User: The surface this nanobody covers is an acidic patch of helix, loop and strand near the N-terminus of a metallopeptidase family protein from Actinomycetota.

Target: MVDVTPEEFEELVADALDEVPPDLLDLLDNVVFLVEDEAPADDPDLLGLYEGIPQTERDAGWGLANLPDTIRLFRGPLTRMCEDREDLREEVVITVVHEIAHHFGIDEQALHDLGWG

Starting nanobody: QVQLVESGGGLVQAGGSLRLSCAASGRTNSVRGVGWFRQAPGKEREIVGAIRLLLPSTYYADSVRGRVTISRDYAQNTVYLQMNSLKPEDTAVYYCAAVYGFSSRAVLREEGYQYWGQGTQVTVSS

Modelled complex:
């Protein structure tokens, strides 16, 4: 378990995002990352969560089409599974890559082609 | 490649307000943050504040803290600098700039910014 404040965690997340393949991040359209202290009570070990309006609805819609999707990263679960800040940064990168890949249906070969090994 | 265009500058009396806009076009999905900088005559360019776009957070220089707010419009690829309680010492050319990194070392330092607008003049009269 690594001990970081919410502010330190947000800065570590910023550093981790610099390690995510740029071409993978470039798939995101109108998406923001949010940091939170704890995962939902019904899934307390959840590391990250992609939520939002499907892209097809954005293309067709009025009004809510401008609200961003979110990728939430949960400080509690992430810090509890990691031994130091370097482990935490790596786990944040992994979590982000997997949330993006899952959302877009990107398999392991396609991830590798975008620079993720 | 991203192009940045500032607008909203002008002449305003001390105590007044202005909202500057930084409109981005081109490969905007790669922009990770936007910084606002200013350069007064005879002085070095200095940061006013910055916003991370994908991991939202804002930073403000001490000289303007409490008087400025940076916000974004997701639909228009535009970042705003709202300046209130303007003083004659706020007179400067204001620039927006784009950074491709998320870290504080990239976002808070002029050297981290790769693309710059041409600037907009703000003049605050007594």
């Amino acid at each position: 378990m690594v001990d970081v404040t919410p502010e330190e965690f947000e800065e570590l997340v910023a550093d981790a995002l610099d390690e995510v393949p740029p071409d993978l991040l470039d798939l995101l359209d109108n998406v923001v990352f949010l940091v939170e202290d704890e995962a939902p009570a019904d899934d307390p070990d959840l590391l990250g969560l992609y939520e939002g309006i499907p892209q097809t609805e954005r293309d067709a819609g009025w009004g809510l089409a401008n609200l961003p999707d979110t990728i939430r990263l949960f400080r509690g679960p992430l810090t509890r599974m990691c031994e130091d800040r370097e482990d935490l940064r790596e786990e944040v990168v992994i979590t982000v890559v997997h949330e993006i890949a899952h959302h877009f249906g990107i398999d392991e070969q396609a991830l590798h082609d975008l620079g993720w090994g | 490649q991203v192009q940045l265009v500032e607008s909203g500058g002008g002449l305003v009396q001390a105590g007044g307000s202005l909202r500057l806009s930084c409109a981005a076009s081109g490969r905007t999905n790669s922009v990770r943050g936007v910084g606002w900088f200013r350069q007064a005559p005879g002085k070095e360019r200095e940061i006013v504040g910055a916003i991370r776009l994908l991991l939202p957070s804002t930073y403000y220089a001490d000289s303007v803290r409490g008087r400025v707010t940076i916000s974004r419009d997701y639909a228009q690829n535009t970042v705003y600098l709202q300046m209130n309680s303007l003083k004659p010492e706020d007179t400067a050319v204001y620039y927006c700039a784009a950074v491709y990194g998320f870290s504080s070392r990239a976002v808070l330092r002029e050297e981290g910014y790769q693309y710059w607008g041409q600037g907009t003049q703000v003049t605050v009269s007594s």

How should I read the comparisons?

Model: All structures and binding effects here are computed, not observed. Each variant mutates the working design, the best nanobody so far, and is compared with it. Numbering is sequential along each chain, not by an antibody scheme.

User: Is R32→V predicted to strengthen or weaken binding?

Model: Predicted to weaken it greatly. In CDR1, R32 lies against target L25 and forms a salt bridge with target D26. Valine has neither the reach nor the charge, and no reliable pose emerges.

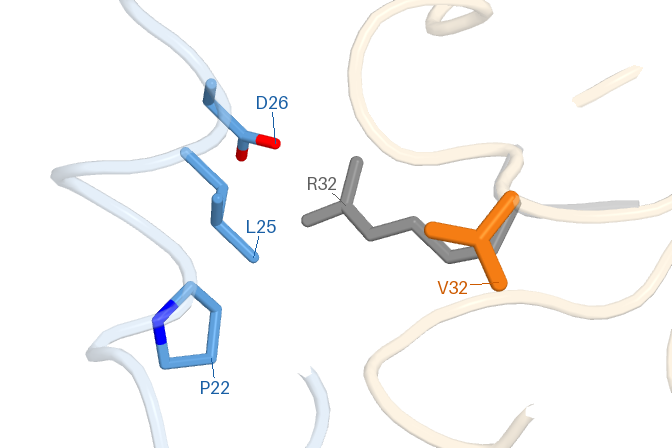
R32→V overlaid on the earlier pose near target L25 and D26, with the old side chain gray, the new orange and target residues blue. These views use one predicted model apiece and draw its polar contacts as dashes; the text goes by what most predictions agree on, which may be fewer bonds.

User: Is L53→F + L55→Y + S103→A + S104→N a downgrade?

Model: Yes, a large predicted downgrade, with the pose uncertain. CDR2's L55 normally nestles among target V13, A14, L17 and F33, where tyrosine may be too bulky. S104's hydrogen bond to target E11 is also at stake, so blame cannot be assigned.

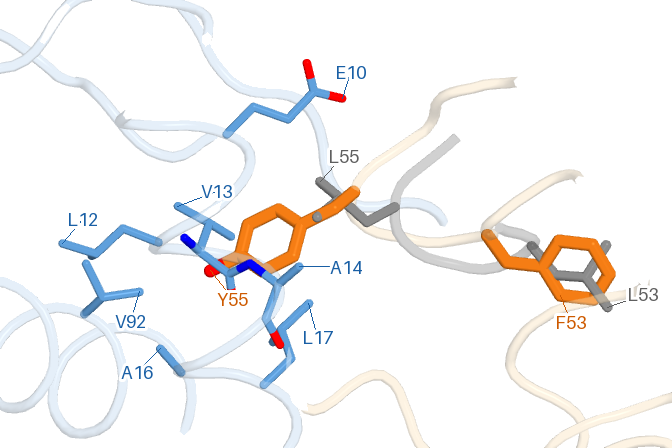
L55→Y and L53→F on the earlier pose, with target V13, A14 and L17.

User: Would L54→Y + P56→N + S57→Q + S104→R be a stronger or weaker candidate?

Model: Much weaker, it seems, and the model cannot place it reliably. L54 and P56 cover target F33 and V32 on the strand. More polar replacements may suit that greasy surface poorly, though neither is tested alone.

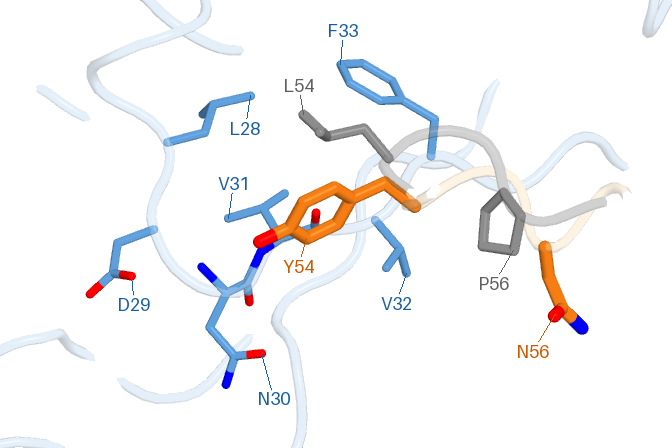
L54→Y and P56→N on the earlier pose, with target V32 and F33.

User: What happens to binding with R32→S + L54→V + P56→L + G101→R?

Model: Predicted binding drops sharply, leaving no dependable pose. Losing R32's salt bridge could be enough, so this says little about the other mutations.

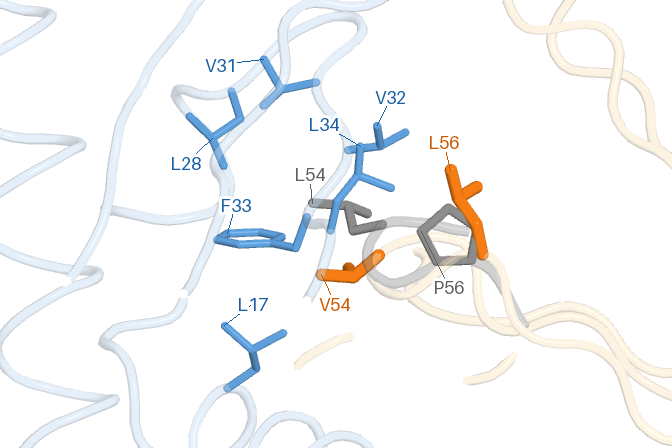
L54→V and P56→L on the earlier pose, with target V32 and F33.

User: Say whether R32→Y + R52→L + L54→M + F102→H hurts or helps.

Model: It hurts badly in the prediction, and the placement is unresolved. Salt bridges from R32 to target D26 and from R52 to target E11 become impossible, probably costly on so acidic a surface.

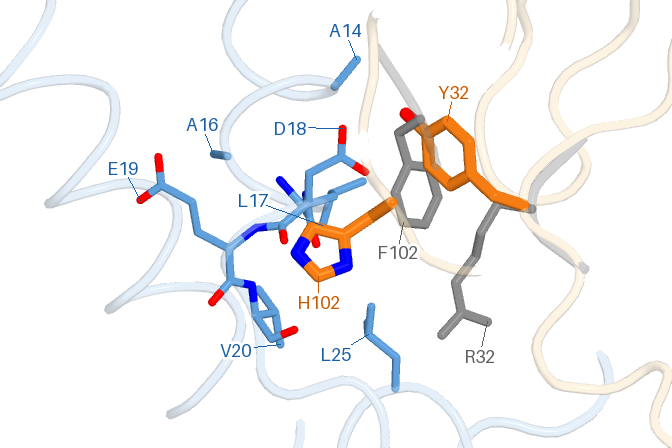
F102→H and R32→Y on the earlier pose, with target L17, D18 and L25.

User: Is N29→D predicted to strengthen or weaken binding?

Model: Predicted to weaken it greatly, with no trustworthy pose. CDR1's N29 only grazes target D26, so lost contacts explain little. Repulsion from the target's nearby carboxylates is plausible.

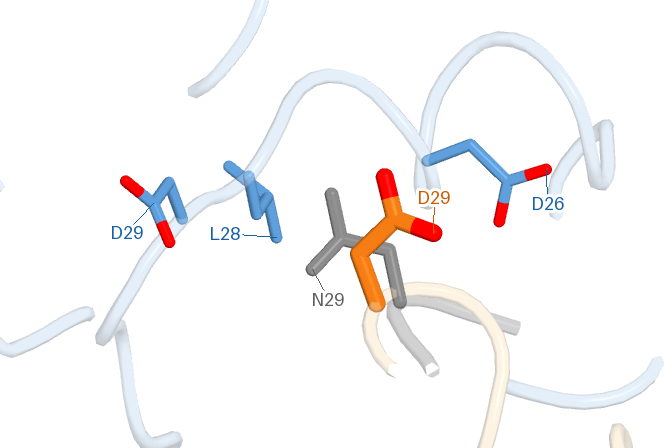
N29→D on the earlier pose, with target D26 and D29.

User: Should R32→E count as a downgrade?

Model: Yes, a severe one by prediction, without a settled pose. Glutamate would face target D26 with a like charge where arginine offers an opposite one.

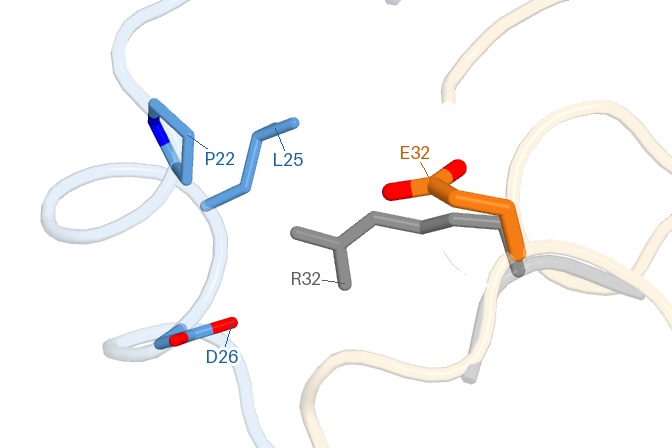
R32→E on the earlier pose, with target L25 and D26.

User: Is S30→R + L54→M + F102→H + S103→K a stronger or weaker candidate?

Model: Weaker, the model suggests. R30 trades serine's hydrogen bond for salt bridges to target D23 and D26, and M54 still covers target F33. But H102 loses phenylalanine's packing on target A14, L17 and L25, and positions 102 and 103 lose their backbone hydrogen bonds to target D18. These losses may outweigh the added charge.

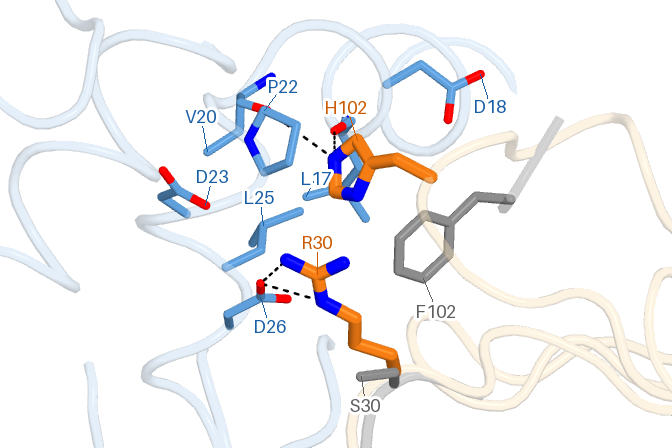
F102→H and S30→R, old binder overlaid on the new pose, with target D18, D23 and D26.

User: What does R32→I do to binding?

Model: Computed binding falls steeply, and the pose is undetermined. Isoleucine could in principle pack against target L25 but cannot pair with D26, suggesting that hydrophobicity alone is insufficient here.

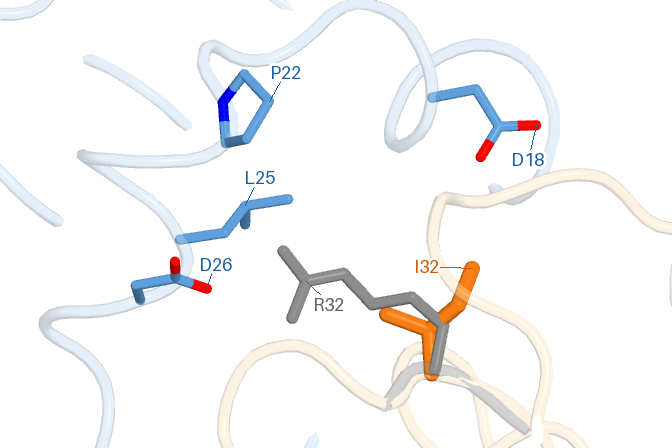
R32→I on the earlier pose, with target L25 and D26.

User: Does G101→R hurt or help?

Model: It is predicted to help, and becomes the working design. Glycine in CDR3 merely brushes target D18, whereas arginine lies along target P22 and forms salt bridges with D23 and D26. Its earlier poor showing probably reflects the accompanying mutations.

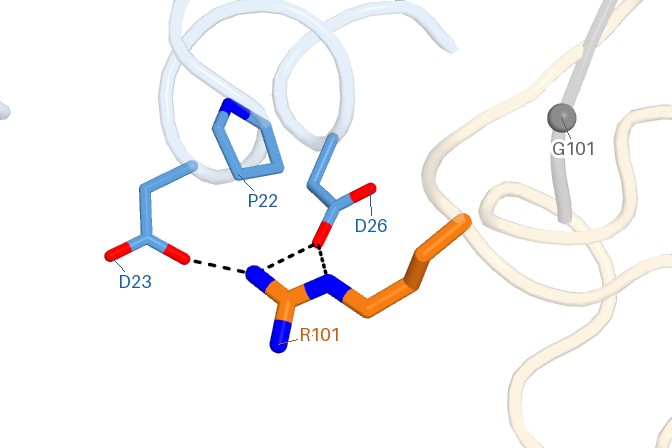
G101→R, old binder overlaid on the new pose, with target P22, D23 and D26.

User: Is Y100→E predicted to strengthen or weaken binding?

Model: Neither; predicted binding stays about the same, so it is not kept. Neither side chain steadily touches the target, which may be why an acid is tolerated at this CDR3 position.

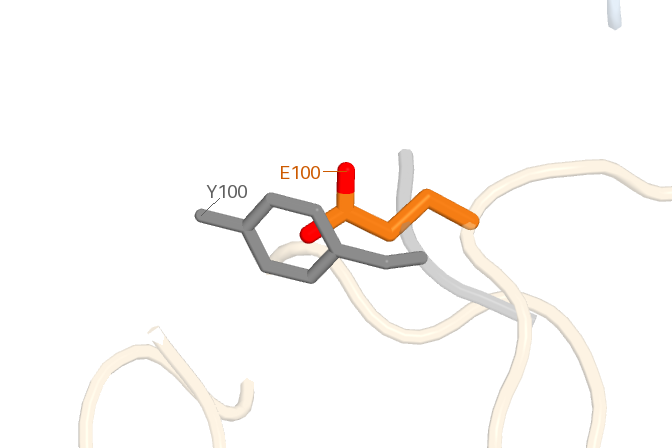
Y100→E, old binder overlaid on the new pose, with no target residue close enough to draw.

User: Is N29→I + V31→L + P56→L + L108→R a downgrade?

Model: No, essentially a lateral move in the model, and not adopted. I29 swaps a hydrogen bond to target D26's backbone for packing, L31 stays out of contact, and L56 still covers target V32. R108 gains a salt bridge to target E11 while R52 loses one to E10, so gains and losses may cancel.

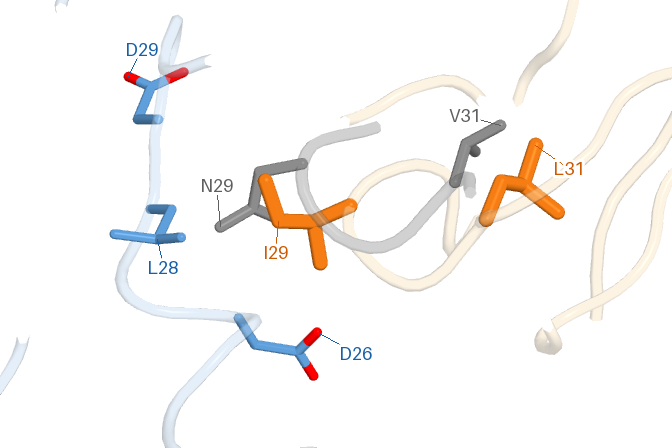
N29→I and V31→L, with target D26, L28 and D29.

User: Would L53→F alone be a stronger or weaker candidate?

Model: Stronger, by prediction, and it is carried forward. Leucine skims target V32 and phenylalanine makes no lasting target contact, so direct contacts do not explain the gain. It may act indirectly: framework Y74 gains hydrogen bonds to target D29 and the backbone of N30, and L55 regains target L17.

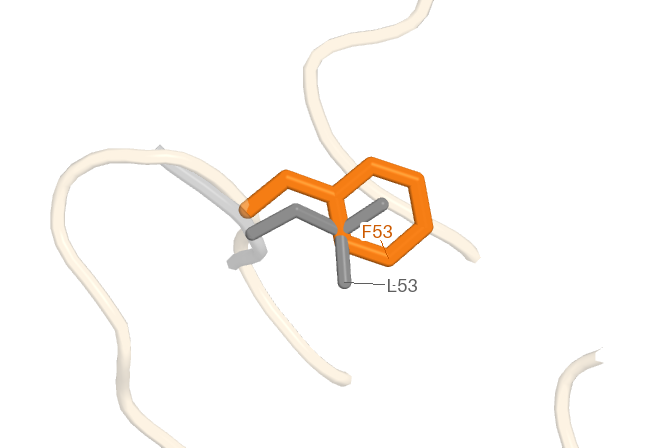
L53→F, with no target residue close enough to draw.

User: What happens with L54→R?

Model: Predicted binding decreases greatly, and the pose shifts. Arginine keeps the backbone hydrogen bond with target F33 and adds a bond to target L28's backbone, but loses leucine's packing on F33. This spot apparently needs a nonpolar side chain despite its acidic surroundings.

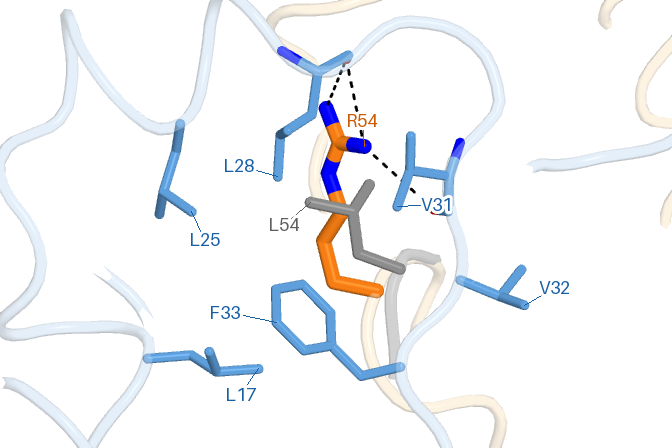
L54→R, with target L28 and F33.

User: Say whether R105→K hurts or helps.

Model: Neither, according to the prediction, so R105 stays. Lysine gives up this CDR3 arginine's salt bridge to target D15, suggesting the pair contributes little as long as the positive charge remains.

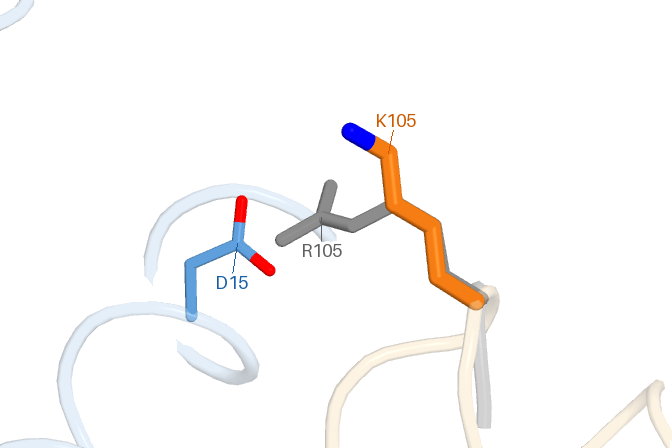
R105→K, with target D15.

User: Is L55→V + S57→A + S104→F + R105→S predicted to strengthen or weaken binding?

Model: Predicted to weaken it greatly. The shorter V55 loses target V13 and L17. F104 abandons serine's hydrogen bond to target E11 to pack on L17, D18 and L25, and S105 bonds to target D18 instead of D15. The binder shifts, and R52 and Y74 lose polar contacts; no single cause is isolated.

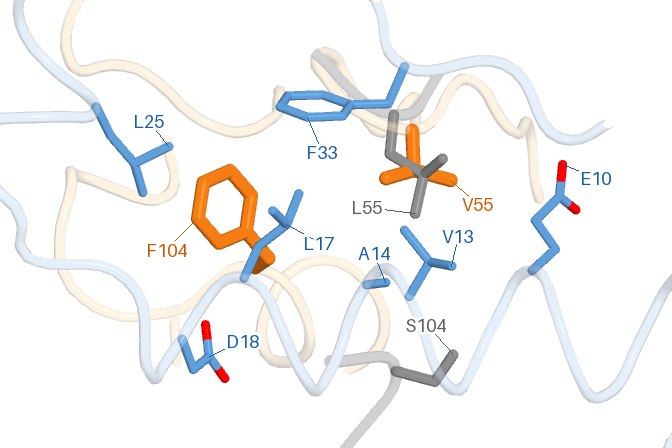
L55→V and S104→F, with target V13, L17, D18 and L25.

User: Is V99→I + Y100→E + F102→Q + S103→N a downgrade?

Model: No, a predicted upgrade, and it is kept. In CDR3, Q102 packs less widely than phenylalanine but retains target A14 and L17 and the backbone bond to D18. N103 keeps its own backbone bond to target D18 and moves its side-chain bond from D15 to D18. I99 stays out of contact and E100 hardly reaches the target. A firmer grip on D18 may help, but no mutation can take sole credit.

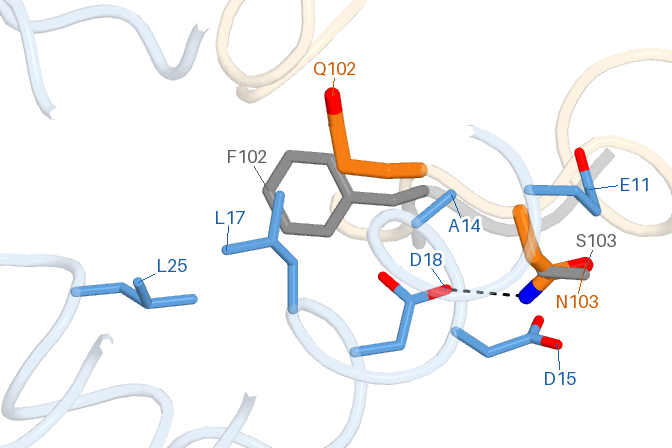
F102→Q and S103→N, with target A14, L17 and D18.

User: Which design is best overall?

Model: This one, carrying L53→F + V99→I + Y100→E + G101→R + F102→Q + S103→N. It is predicted to bind far better than the start, with a confidently modelled interface.

Final nanobody: QVQLVESGGGLVQAGGSLRLSCAASGRTNSVRGVGWFRQAPGKEREIVGAIRFLLPSTYYADSVRGRVTISRDYAQNTVYLQMNSLKPEDTAVYYCAAIERQNSRAVLREEGYQYWGQGTQVTVSS

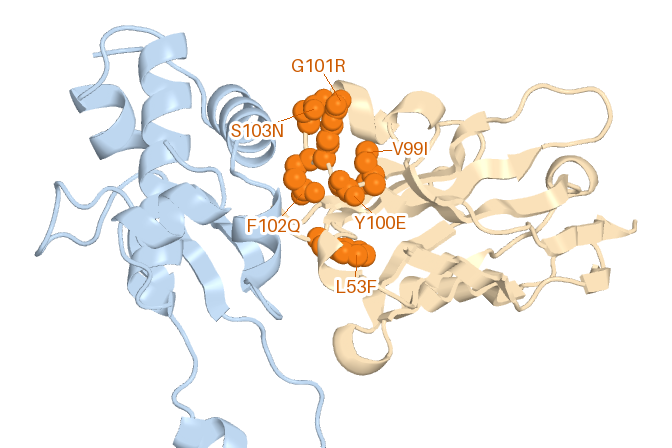
The final complex, target pale blue and binder pale orange, with side chains that differ from the start as orange spheres.

User: What does this target want from a binder?

Model: The predictions favor a nonpolar center ringed by basic and hydrogen-bonding groups. Leucines at binder positions 54 and 55 cover target V13, A14, L25 and F33, with proline or leucine at 56 over target V32 and phenylalanine at 53 apparently helping indirectly.

At the rim, they favor R32 against target D26, with R52 near target E10 and S104 bonding to E11. Arginine also beats glycine at 101, although in the final model it rests on target D18 and binder R27 pairs with target D23 and D26. Positions 102 and 103 hold target D18 through their backbones, with glutamine and asparagine in the best combination.

The predictions argue against replacing R32, putting an acid at 29 or putting arginine at 54. Resizing L55 also looks risky, though it is only tried alongside other mutations.